Engineer: The target is Holliday junction branch migration complex subunit RuvA, from a Marinimicrobia bacterium.

Target sequence: MIESIKGILNKKDPTLAIIDVGGIRLGVNITLSTYEKLGDIDASIELLTYLNVREDIMELYGFFDSSERYLFKQLTSVNGIGPKSALNILSGTSPNSFKKNIINGDIGSLTSIPGIGTKTAKRIIIELKDKFIDGGETVDLGFQLDSNEKDTIDDVVKVLLSLGYNRNLIDKAVSKIATKEVLKDDLENIIKMTLKKL

Starting antibody Fv, numbered sequentially along each chain: VH: QVQLQQSGAELVKPGASVKLSCKASGYTFTSGVSQWVKQRPGQGLEWIGEINPDNDEENYNQKFKGKATLTVDTSSSTAYMQLSSLTSEDSAVYYCANLGGVLLYWGQGTTLTVSS VL: DVVMTQTPLSLPVSLGDQASISCRSSQSLLDDDGNNYLHWYLQKPGQSPKLLIYKASNRASGVPDRFSGSGSGTDFTLKISRVEAEDLGVYFCSQQYESSLTFGGGTKLEIK

Computed backbone of the complex, before any changes:
Amino acid sequence: MIESIKGILNKKDPTLAIIDVGGIRLGVNITLSTYEKLGDIDASIELLTYLNVREDIMELYGFFDSSERYLFKQLTSVNGIGPKSALNILSGTSPNSFKKNIINGDIGSLTSIPGIGTKTAKRIIIELKDKFIDGGETVDLGFQLDSNEKDTIDDVVKVLLSLGYNRNLIDKAVSKIATKEVLKDDLENIIKMTLKKL
Amino acid sequence: QVQLQQSGAELVKPGASVKLSCKASGYTFTSGVSQWVKQRPGQGLEWIGEINPDNDEENYNQKFKGKATLTVDTSSSTAYMQLSSLTSEDSAVYYCANLGGVLLYWGQGTTLTVSS
Amino acid sequence: DVVMTQTPLSLPVSLGDQASISCRSSQSLLDDDGNNYLHWYLQKPGQSPKLLIYKASNRASGVPDRFSGSGSGTDFTLKISRVEAEDLGVYFCSQQYESSLTFGGGTKLEIK
Repeated sequence: MIESIKGILNKKDPTLAIIDVGGIRLGVNITLSTYEKLGDIDASIELLTYLNVREDIMELYGFFDSSERYLFKQLTSVNGIGPKSALNILSGTSPNSFKKNIINGDIGSLTSIPGIGTKTAKRIIIELKDKFIDGGETVDLGFQLDSNEKDTIDDVVKVLLSLGYNRNLIDKAVSKIATKEVLKDDLENIIKMTLKKL
Repeated sequence: QVQLQQSGAELVKPGASVKLSCKASGYTFTSGVSQWVKQRPGQGLEWIGEINPDNDEENYNQKFKGKATLTVDTSSSTAYMQLSSLTSEDSAVYYCANLGGVLLYWGQGTTLTVSS
Repeated sequence: DVVMTQTPLSLPVSLGDQASISCRSSQSLLDDDGNNYLHWYLQKPGQSPKLLIYKASNRASGVPDRFSGSGSGTDFTLKISRVEAEDLGVYFCSQQYESSLTFGGGTKLEIK
């Protein structure tokens, strides 16, 4: 429910940023990559977030870009990978190398990432490989998608990829046209609308 | 302030086992992968292995499989390394370090002396 | 295992001179995002190692700008533009691209 936070950087270390938002100091769990991109103490900062809520725990996770947050969400969807493990994994690799190793089923390269053993590497490949091969990475639209809406976006992306368009251009075009209303339209019409924004 | 505080020097006999500790503070312990490194006197650094405190998964340098056993206690934010069947070649300074493969923080080292 | 080869083993320098240390890996350390998983550490006498440079060219916090790292793939260089007495010690490179983290043999920087 918390999409992002914007505030003043009060403290930082490689695993945690404390951000002052109007007098409320929020602890935000971060990756090493996000830590490297934090500015000086007292600088203004904005992080994309993921709020983890359990019975007696509320934990905030922060990311500099949506690609990193997307991978975090995908990792936490794998059985046996919690949010802290997902942060560890993301701190030891980069997005494109990680996706490539999963697509190729490269257990050896995945286990070279600190904190990934063979068991975890196999689970990651089993659960995520097909998502990354088929362009199943979900475009971040800033609102929640149901399964039908997600399938529709995936189909639009697959069609445009088969036509030779660049994935980044497709994502930008989809983000410009996609609304709850538009996603109810026929697939052909959504593709036509998306093509006009390419 | 991140701090890795290692246990004190050990003097042990050949054939014994020893358990070294590394207490972490100043960061979220389960967010960092704990690393262990060996350095014999006047020699370079040798990676022993790592343990992920979030799920207890371990990776070892093949050379140290059967020699070293890594564990963690998340309630005390402490990583442990047990060395078994000690020989004089195990006499070294042992470091704990984190985070992950970039060894940003290092403990002060524990000197292990294996002597008859 | 990725073998890391450092040269020279010993590097005597005068204060104020430039120093250059080479590290070569048996395999490329470059990933698909352009990161080189090569790190440099300094171990001063009687101390634990300290991170100087991570991912080939990025200075760690508090490291003076007279330290610079360069290179890509298999060949990497650490340069010290003006050696100071506090720079003395043993320099290690390491790789974090393969499953076993490995270190170079070290380069001892000493004043002469």

Analyst: Every structure and every verdict on binding here comes from computation, not experiment.

Engineer: The first candidate changes heavy aspartate 54 to isoleucine. This CDR-H2 aspartate rests against target Lys84 and Ser85 and hydrogen-bonds to the serine. What happens?

Analyst: The edit is computed to be unfavorable, and no reliable pose emerges. Isoleucine cannot hydrogen-bond through its side chain, which probably matters at this polar spot.

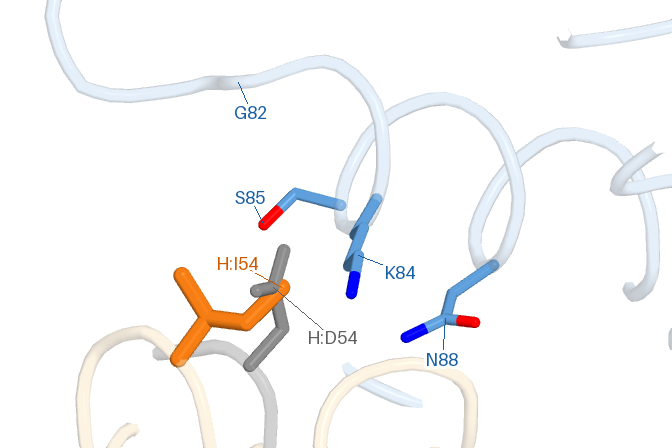
Heavy aspartate 54 to isoleucine, with the old side chain gray, the new one orange, and target Gly82, Lys84, Ser85 and Asn88 blue. Throughout, dashed lines are the polar contacts of just the one model drawn; the discussion ignores those that don't recur across predictions.

Engineer: What about heavy glutamate 57 to tyrosine? The glutamate hydrogen-bonds to target Thr120 and the Gly117 backbone.

Analyst: That is expected to hurt, and the binder's placement becomes uncertain. Backbone amides at the start of a helix welcome a carboxylate, which a bulky ring likely cannot replace.

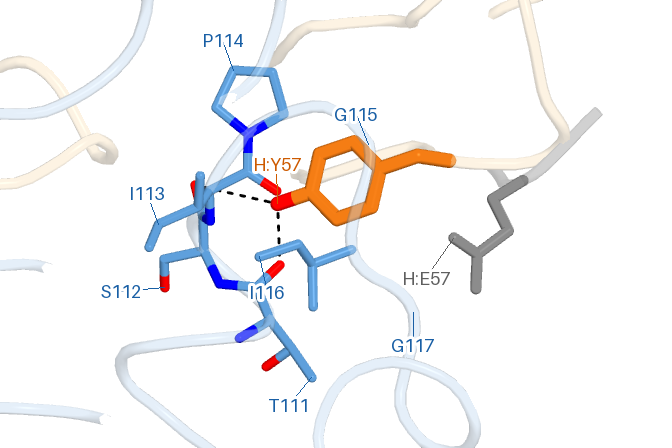
Heavy glutamate 57 to tyrosine, beside target residues Thr111 through Gly117.

Engineer: And heavy asparagine 52 to glutamate? It hydrogen-bonds to target Asn88 and the Gly115 backbone.

Analyst: It is computed to be unfavorable, with no dependable pose. Glutamate may suffer from losing the amide donor and adding charge to an already acidic loop.

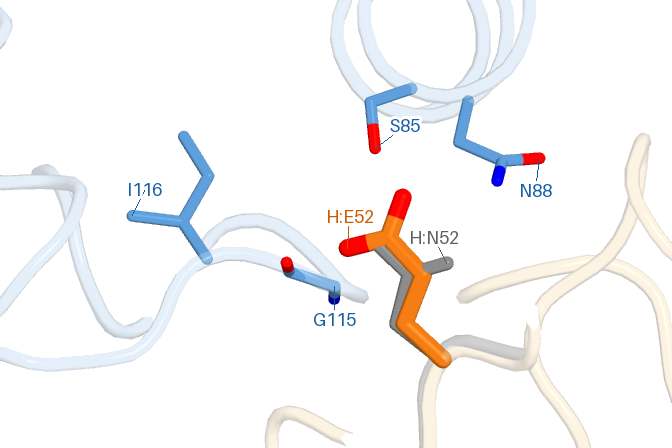
Heavy asparagine 52 to glutamate, laid onto the earlier pose near target Ser85, Asn88, Gly115 and Ile116.

Engineer: Next is heavy glycine 100 to phenylalanine, in CDR-H3. The glycine only grazes target Pro114.

Analyst: This is expected to help and becomes the running best. The ring merely brushes target Thr15 and Asn88, but heavy Leu99 shifts onto target Pro114, the heavy Gly101 backbone bonds to target Asn88, and heavy Asp54 reaches target Gly82. The benefit may come from reseating the loop.

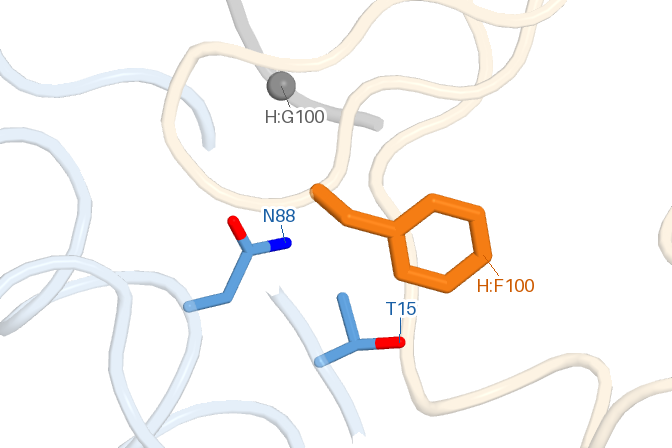
Heavy glycine 100 to phenylalanine near target Thr15 and Asn88, with the old binder laid onto the new pose.

Engineer: Now take heavy serine 31 to glycine, heavy asparagine 59 to serine and light aspartate 31 to alanine. The originals hydrogen-bond to target Asn88, Ile116 and Ser94, respectively.

Analyst: Together they are computed to be unfavorable. Those bonds vanish, and light Asp33 lets go of target Asn96. The smaller residues seem to give up too much, though no single edit can be blamed.

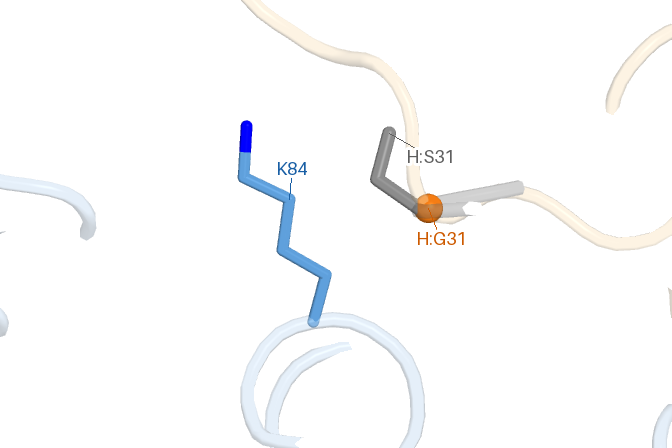
Heavy serine 31 to glycine, beside target Lys84.

Engineer: How about light aspartate 33 to asparagine? It sits in CDR-L1 against target Ser94 and hydrogen-bonds to Asn96.

Analyst: That is expected to hurt badly, leaving no trustworthy pose. The shape hardly changes, so the negative charge probably matters.

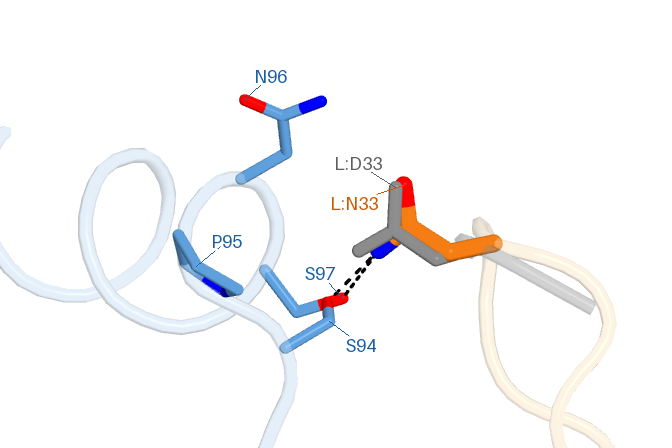
Light aspartate 33 to asparagine, beside target Ser94, Pro95, Asn96 and Ser97.

Engineer: Consider heavy aspartate 54 to glutamate, heavy phenylalanine 100 to leucine and heavy leucine 103 to lysine. The aspartate bonds to target Gly82 and Ser85, the ring skims Thr15 and Asn88, and the leucine lies on Pro14.

Analyst: The set is computed to be strongly unfavorable. Heavy Glu54 adds backbone bonds, heavy Leu100 meets target Thr15, and heavy Lys103 leaves target Pro14 for Leu32 and a salt bridge with Glu36. These contacts don't explain the drop, though disturbed CDR-H3 packing might.

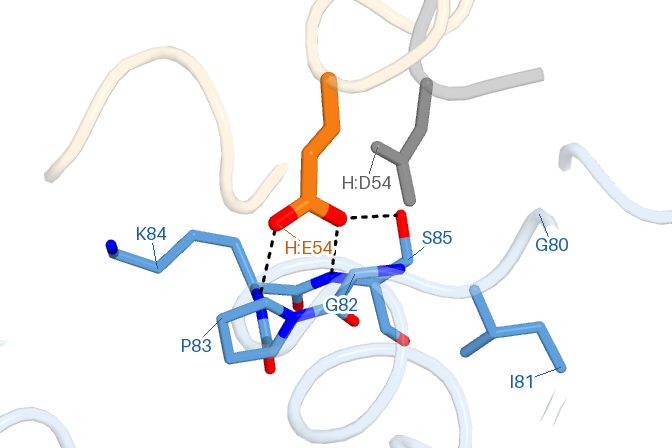
Heavy aspartate 54 to glutamate, beside target residues Gly80 through Ser85.

Engineer: What of heavy glutamate 50 to arginine, light aspartate 31 to alanine and light tyrosine 97 to leucine? The glutamate contacts target Pro114 and Gly115, the aspartate bonds to Ser94, and the tyrosine grazes Ser112.

Analyst: They are expected to hurt greatly, and no clear pose is found. Reversing the charge against the target's Gly115 backbone is a plausible cause, but it isn't isolated.

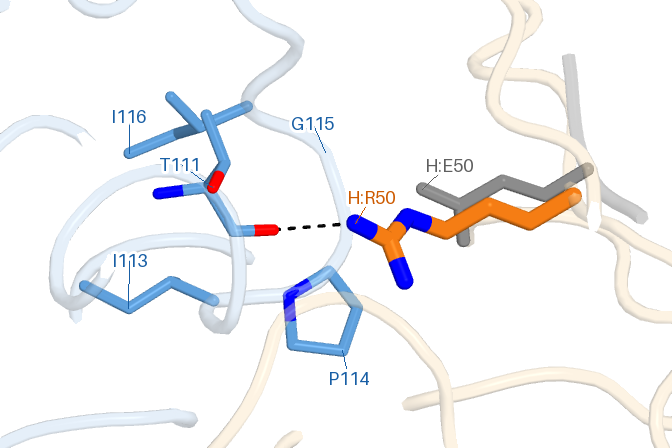
Heavy glutamate 50 to arginine, near target Pro114, Gly115 and Ile116.

Engineer: Another combines heavy asparagine 55 to threonine, light tyrosine 37 to phenylalanine, light lysine 55 to tyrosine and light serine 99 to asparagine. In order, the originals bond to target Thr120, skim Thr93, pair with Glu36 and touch Ser112.

Analyst: This candidate is computed to be unfavorable. Light Phe37 settles against target Thr93, but the Thr120 bond and Glu36 salt bridge go, as does heavy Asp54's bond to target Ser85. The polar losses likely outweigh the packing.

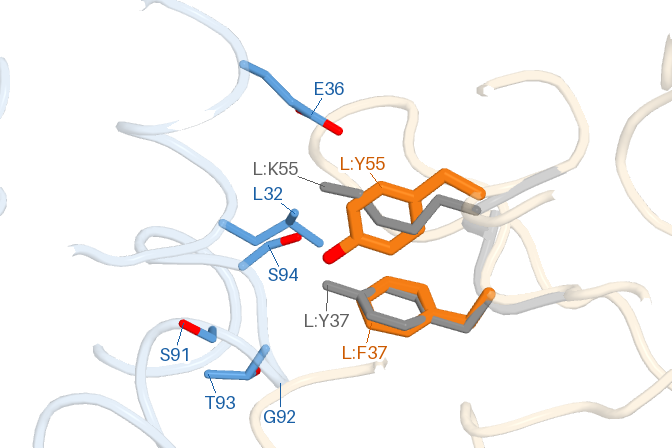
Light tyrosine 37 to phenylalanine and light lysine 55 to tyrosine, near target Leu32, Glu36, Thr93 and Ser94.

Engineer: Suppose we make heavy serine 31 to glycine, heavy phenylalanine 100 to asparagine and light aspartate 31 to glutamate. The serine meets target Lys84 and Asn88, the ring brushes Thr15, and the aspartate bonds to Ser94.

Analyst: That is expected to hurt severely, with no settled pose. Removing the ring may undo its earlier benefit, although the other edits could contribute.

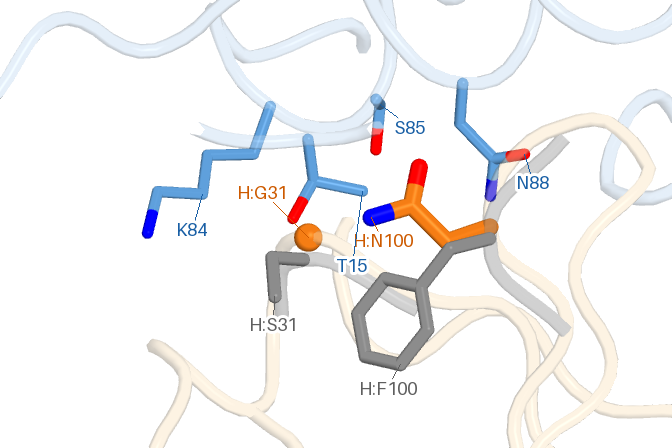
Heavy phenylalanine 100 to asparagine and heavy serine 31 to glycine, near target Thr15, Lys84, Ser85 and Asn88.

Engineer: And heavy glutamate 57 to valine, with light aspartate 32 to threonine, light tyrosine 37 to isoleucine and light glutamate 98 to asparagine? The first bonds to target Gly117, Lys119 and Thr120, and the second pairs with Lys100. The others graze Thr93 and Ser112.

Analyst: The result is computed to be highly unfavorable. Heavy Val57 loses the hydrogen bonds, light Thr32 bonds to target Ser97 but forms no salt bridge, and light Ile37 loses touch. Stripping carboxylates from separate patches probably costs most.

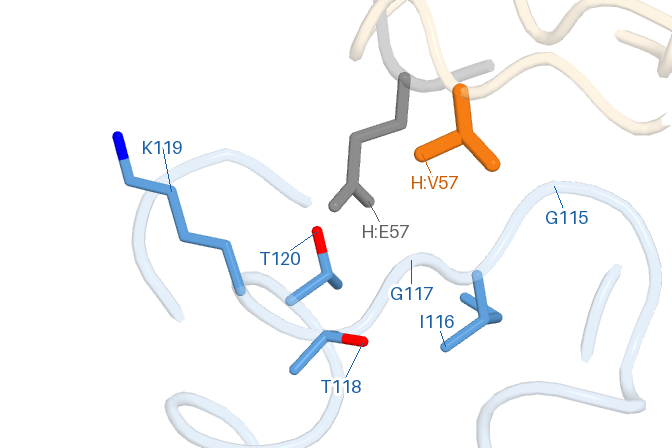
Heavy glutamate 57 to valine, beside target residues Gly115 through Thr120.

Engineer: Next come heavy serine 31 to tyrosine, heavy leucine 103 to isoleucine, light aspartate 32 to threonine and light tyrosine 97 to glutamate. The originals contact target Lys84 and Asn88, Pro14, Lys100 and Ser112, respectively.

Analyst: These are expected to hurt. Heavy Tyr31 lies against target Thr15 and Lys84, and heavy Ile103 keeps Pro14. However, CDR-L1 loses its salt bridge and its bonds to target Ser94 and Asn96, which may be decisive.

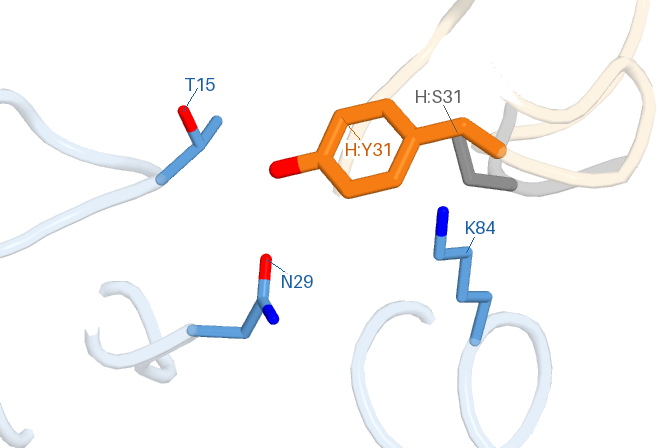
Heavy serine 31 to tyrosine, near target Thr15, Asn29 and Lys84.

Engineer: What about light serine 99 to leucine alone? This CDR-L3 serine rests on target Ser112.

Analyst: It is computed to be favorable and joins heavy Phe100 in the running best. Leucine covers target Thr111 as well as Ser112, so it probably helps by burying more surface.

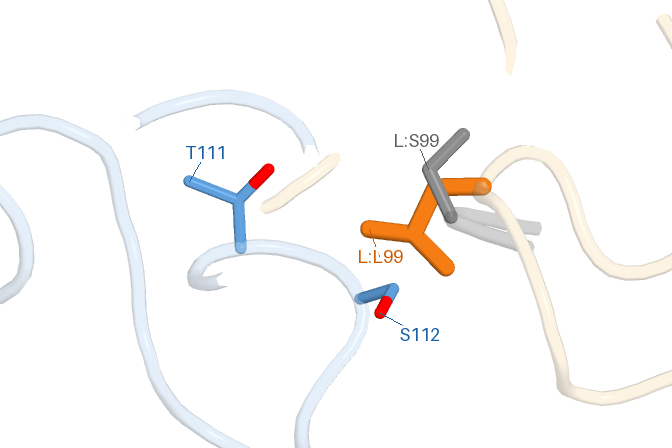
Light serine 99 to leucine, beside target Thr111 and Ser112.

Engineer: And heavy aspartate 54 to glutamate by itself? The aspartate still bonds to target Gly82 and Ser85.

Analyst: It is computed to be about neutral, so the running best stands. Glutamate keeps both bonds, suggesting that either acid fits.

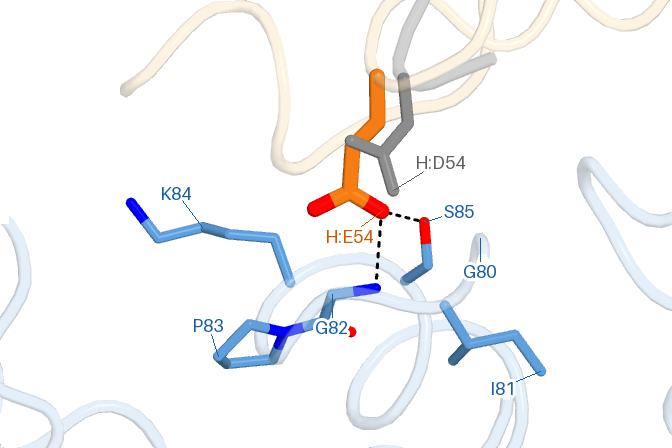
Heavy aspartate 54 to glutamate, near target Gly82, Lys84 and Ser85.

Engineer: How does light asparagine 58 to lysine fare? In CDR-L2, the asparagine scarcely reaches target Glu36.

Analyst: It is expected to make little difference and isn't kept. Lysine forms a salt bridge with that glutamate, but the cost of shedding water may cancel the gain.

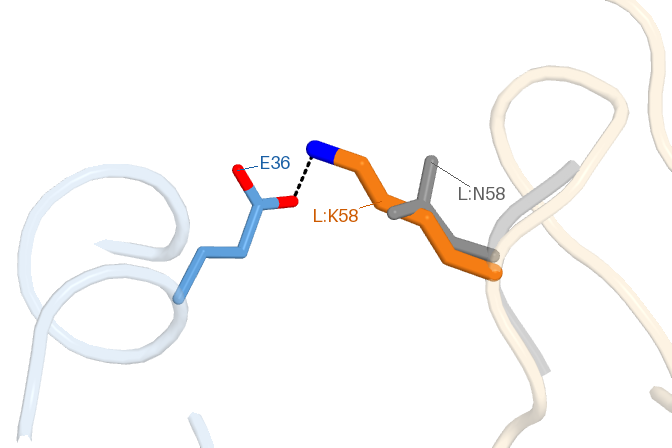
Light asparagine 58 to lysine, beside target Glu36.

Engineer: Now combine heavy aspartate 54 to glutamate, light glutamine 96 to threonine and light glutamate 98 to glutamine. The aspartate holds target Gly82 and Ser85, while the others skim Pro114 and Ser112.

Analyst: The combination is expected to help, and all three enter the running best. Their own contacts change little, but light Leu99 gains a backbone-to-backbone bond with target Ser112. Since heavy Glu54 alone is neutral, a resettled CDR-L3 is a reasonable guess.

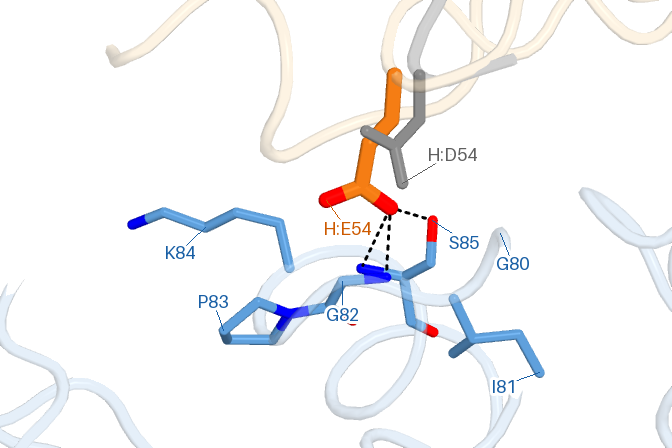
Heavy aspartate 54 to glutamate, alongside target residues Gly80 through Ser85.

Engineer: What about heavy serine 34 to methionine, light leucine 30 to valine, light aspartate 31 to histidine and light asparagine 58 to lysine? The first two make no lasting target contact, the aspartate rests on target Ser94, and the asparagine grazes Glu36.

Analyst: They are computed to be favorable, and all are kept. Light His31 stays on target Ser94, and light Lys58 pairs with target Glu36. Light Asp32 gains a bond to target Ser94 as light Asp33 loses its bonds there and at Asn96. Heavy Met34 and light Val30 remain off the target and might adjust the loops, but credit can't be divided.

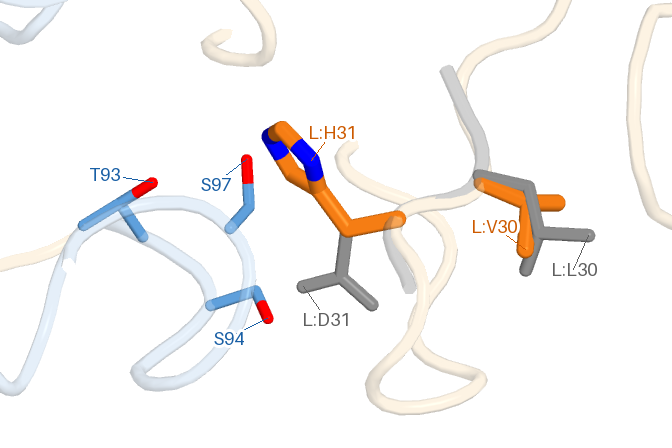
Light aspartate 31 to histidine and light leucine 30 to valine, near target Thr93, Ser94 and Ser97.

Engineer: Which design is best overall?

Analyst: That one. It is predicted to bind far better than the start, with a confidently modelled interface.

Its sequence: VH: QVQLQQSGAELVKPGASVKLSCKASGYTFTSGVMQWVKQRPGQGLEWIGEINPENDEENYNQKFKGKATLTVDTSSSTAYMQLSSLTSEDSAVYYCANLFGVLLYWGQGTTLTVSS VL: DVVMTQTPLSLPVSLGDQASISCRSSQSLVHDDGNNYLHWYLQKPGQSPKLLIYKASKRASGVPDRFSGSGSGTDFTLKISRVEAEDLGVYFCSQTYQLSLTFGGGTKLEIK

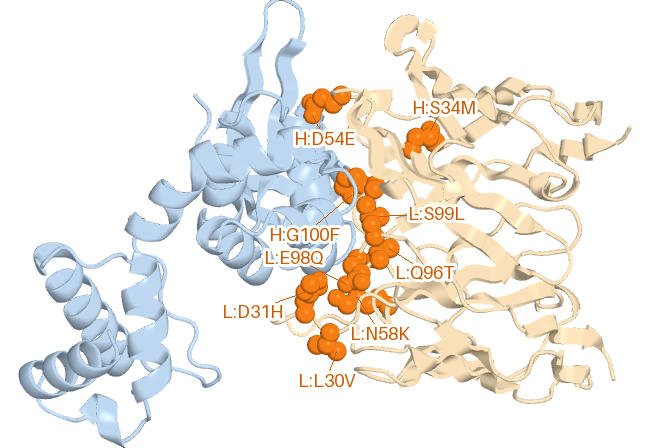
The final complex, with the target pale blue, the binder pale orange and side chains that differ from the start as orange spheres.

Engineer: So what does this target want from a binder?

Analyst: The predictions favor a polar CDR-H2 that reads the target's backbone: heavy Glu50 and Asn52 at target Gly115, heavy Glu57 at target Gly117 through Thr120, and either acid at heavy 54 for target Gly82 and Ser85. They favor an acidic CDR-L1, with light Asp33 beside target Ser94 and light Asp32 paired with Lys100. Light Lys55 complements target Glu36, though a second lysine alone adds little.

Hydrophobic bulk is favored at heavy 100, where phenylalanine finally lies against target Thr15, Asn88 and Ser91, and at light 99, where leucine covers target Ser112 through Pro114. The predictions argue against replacing the CDR-H2 acids with hydrophobic residues, charging heavy 52, neutralizing light 33, or trading established polar contacts for extra packing.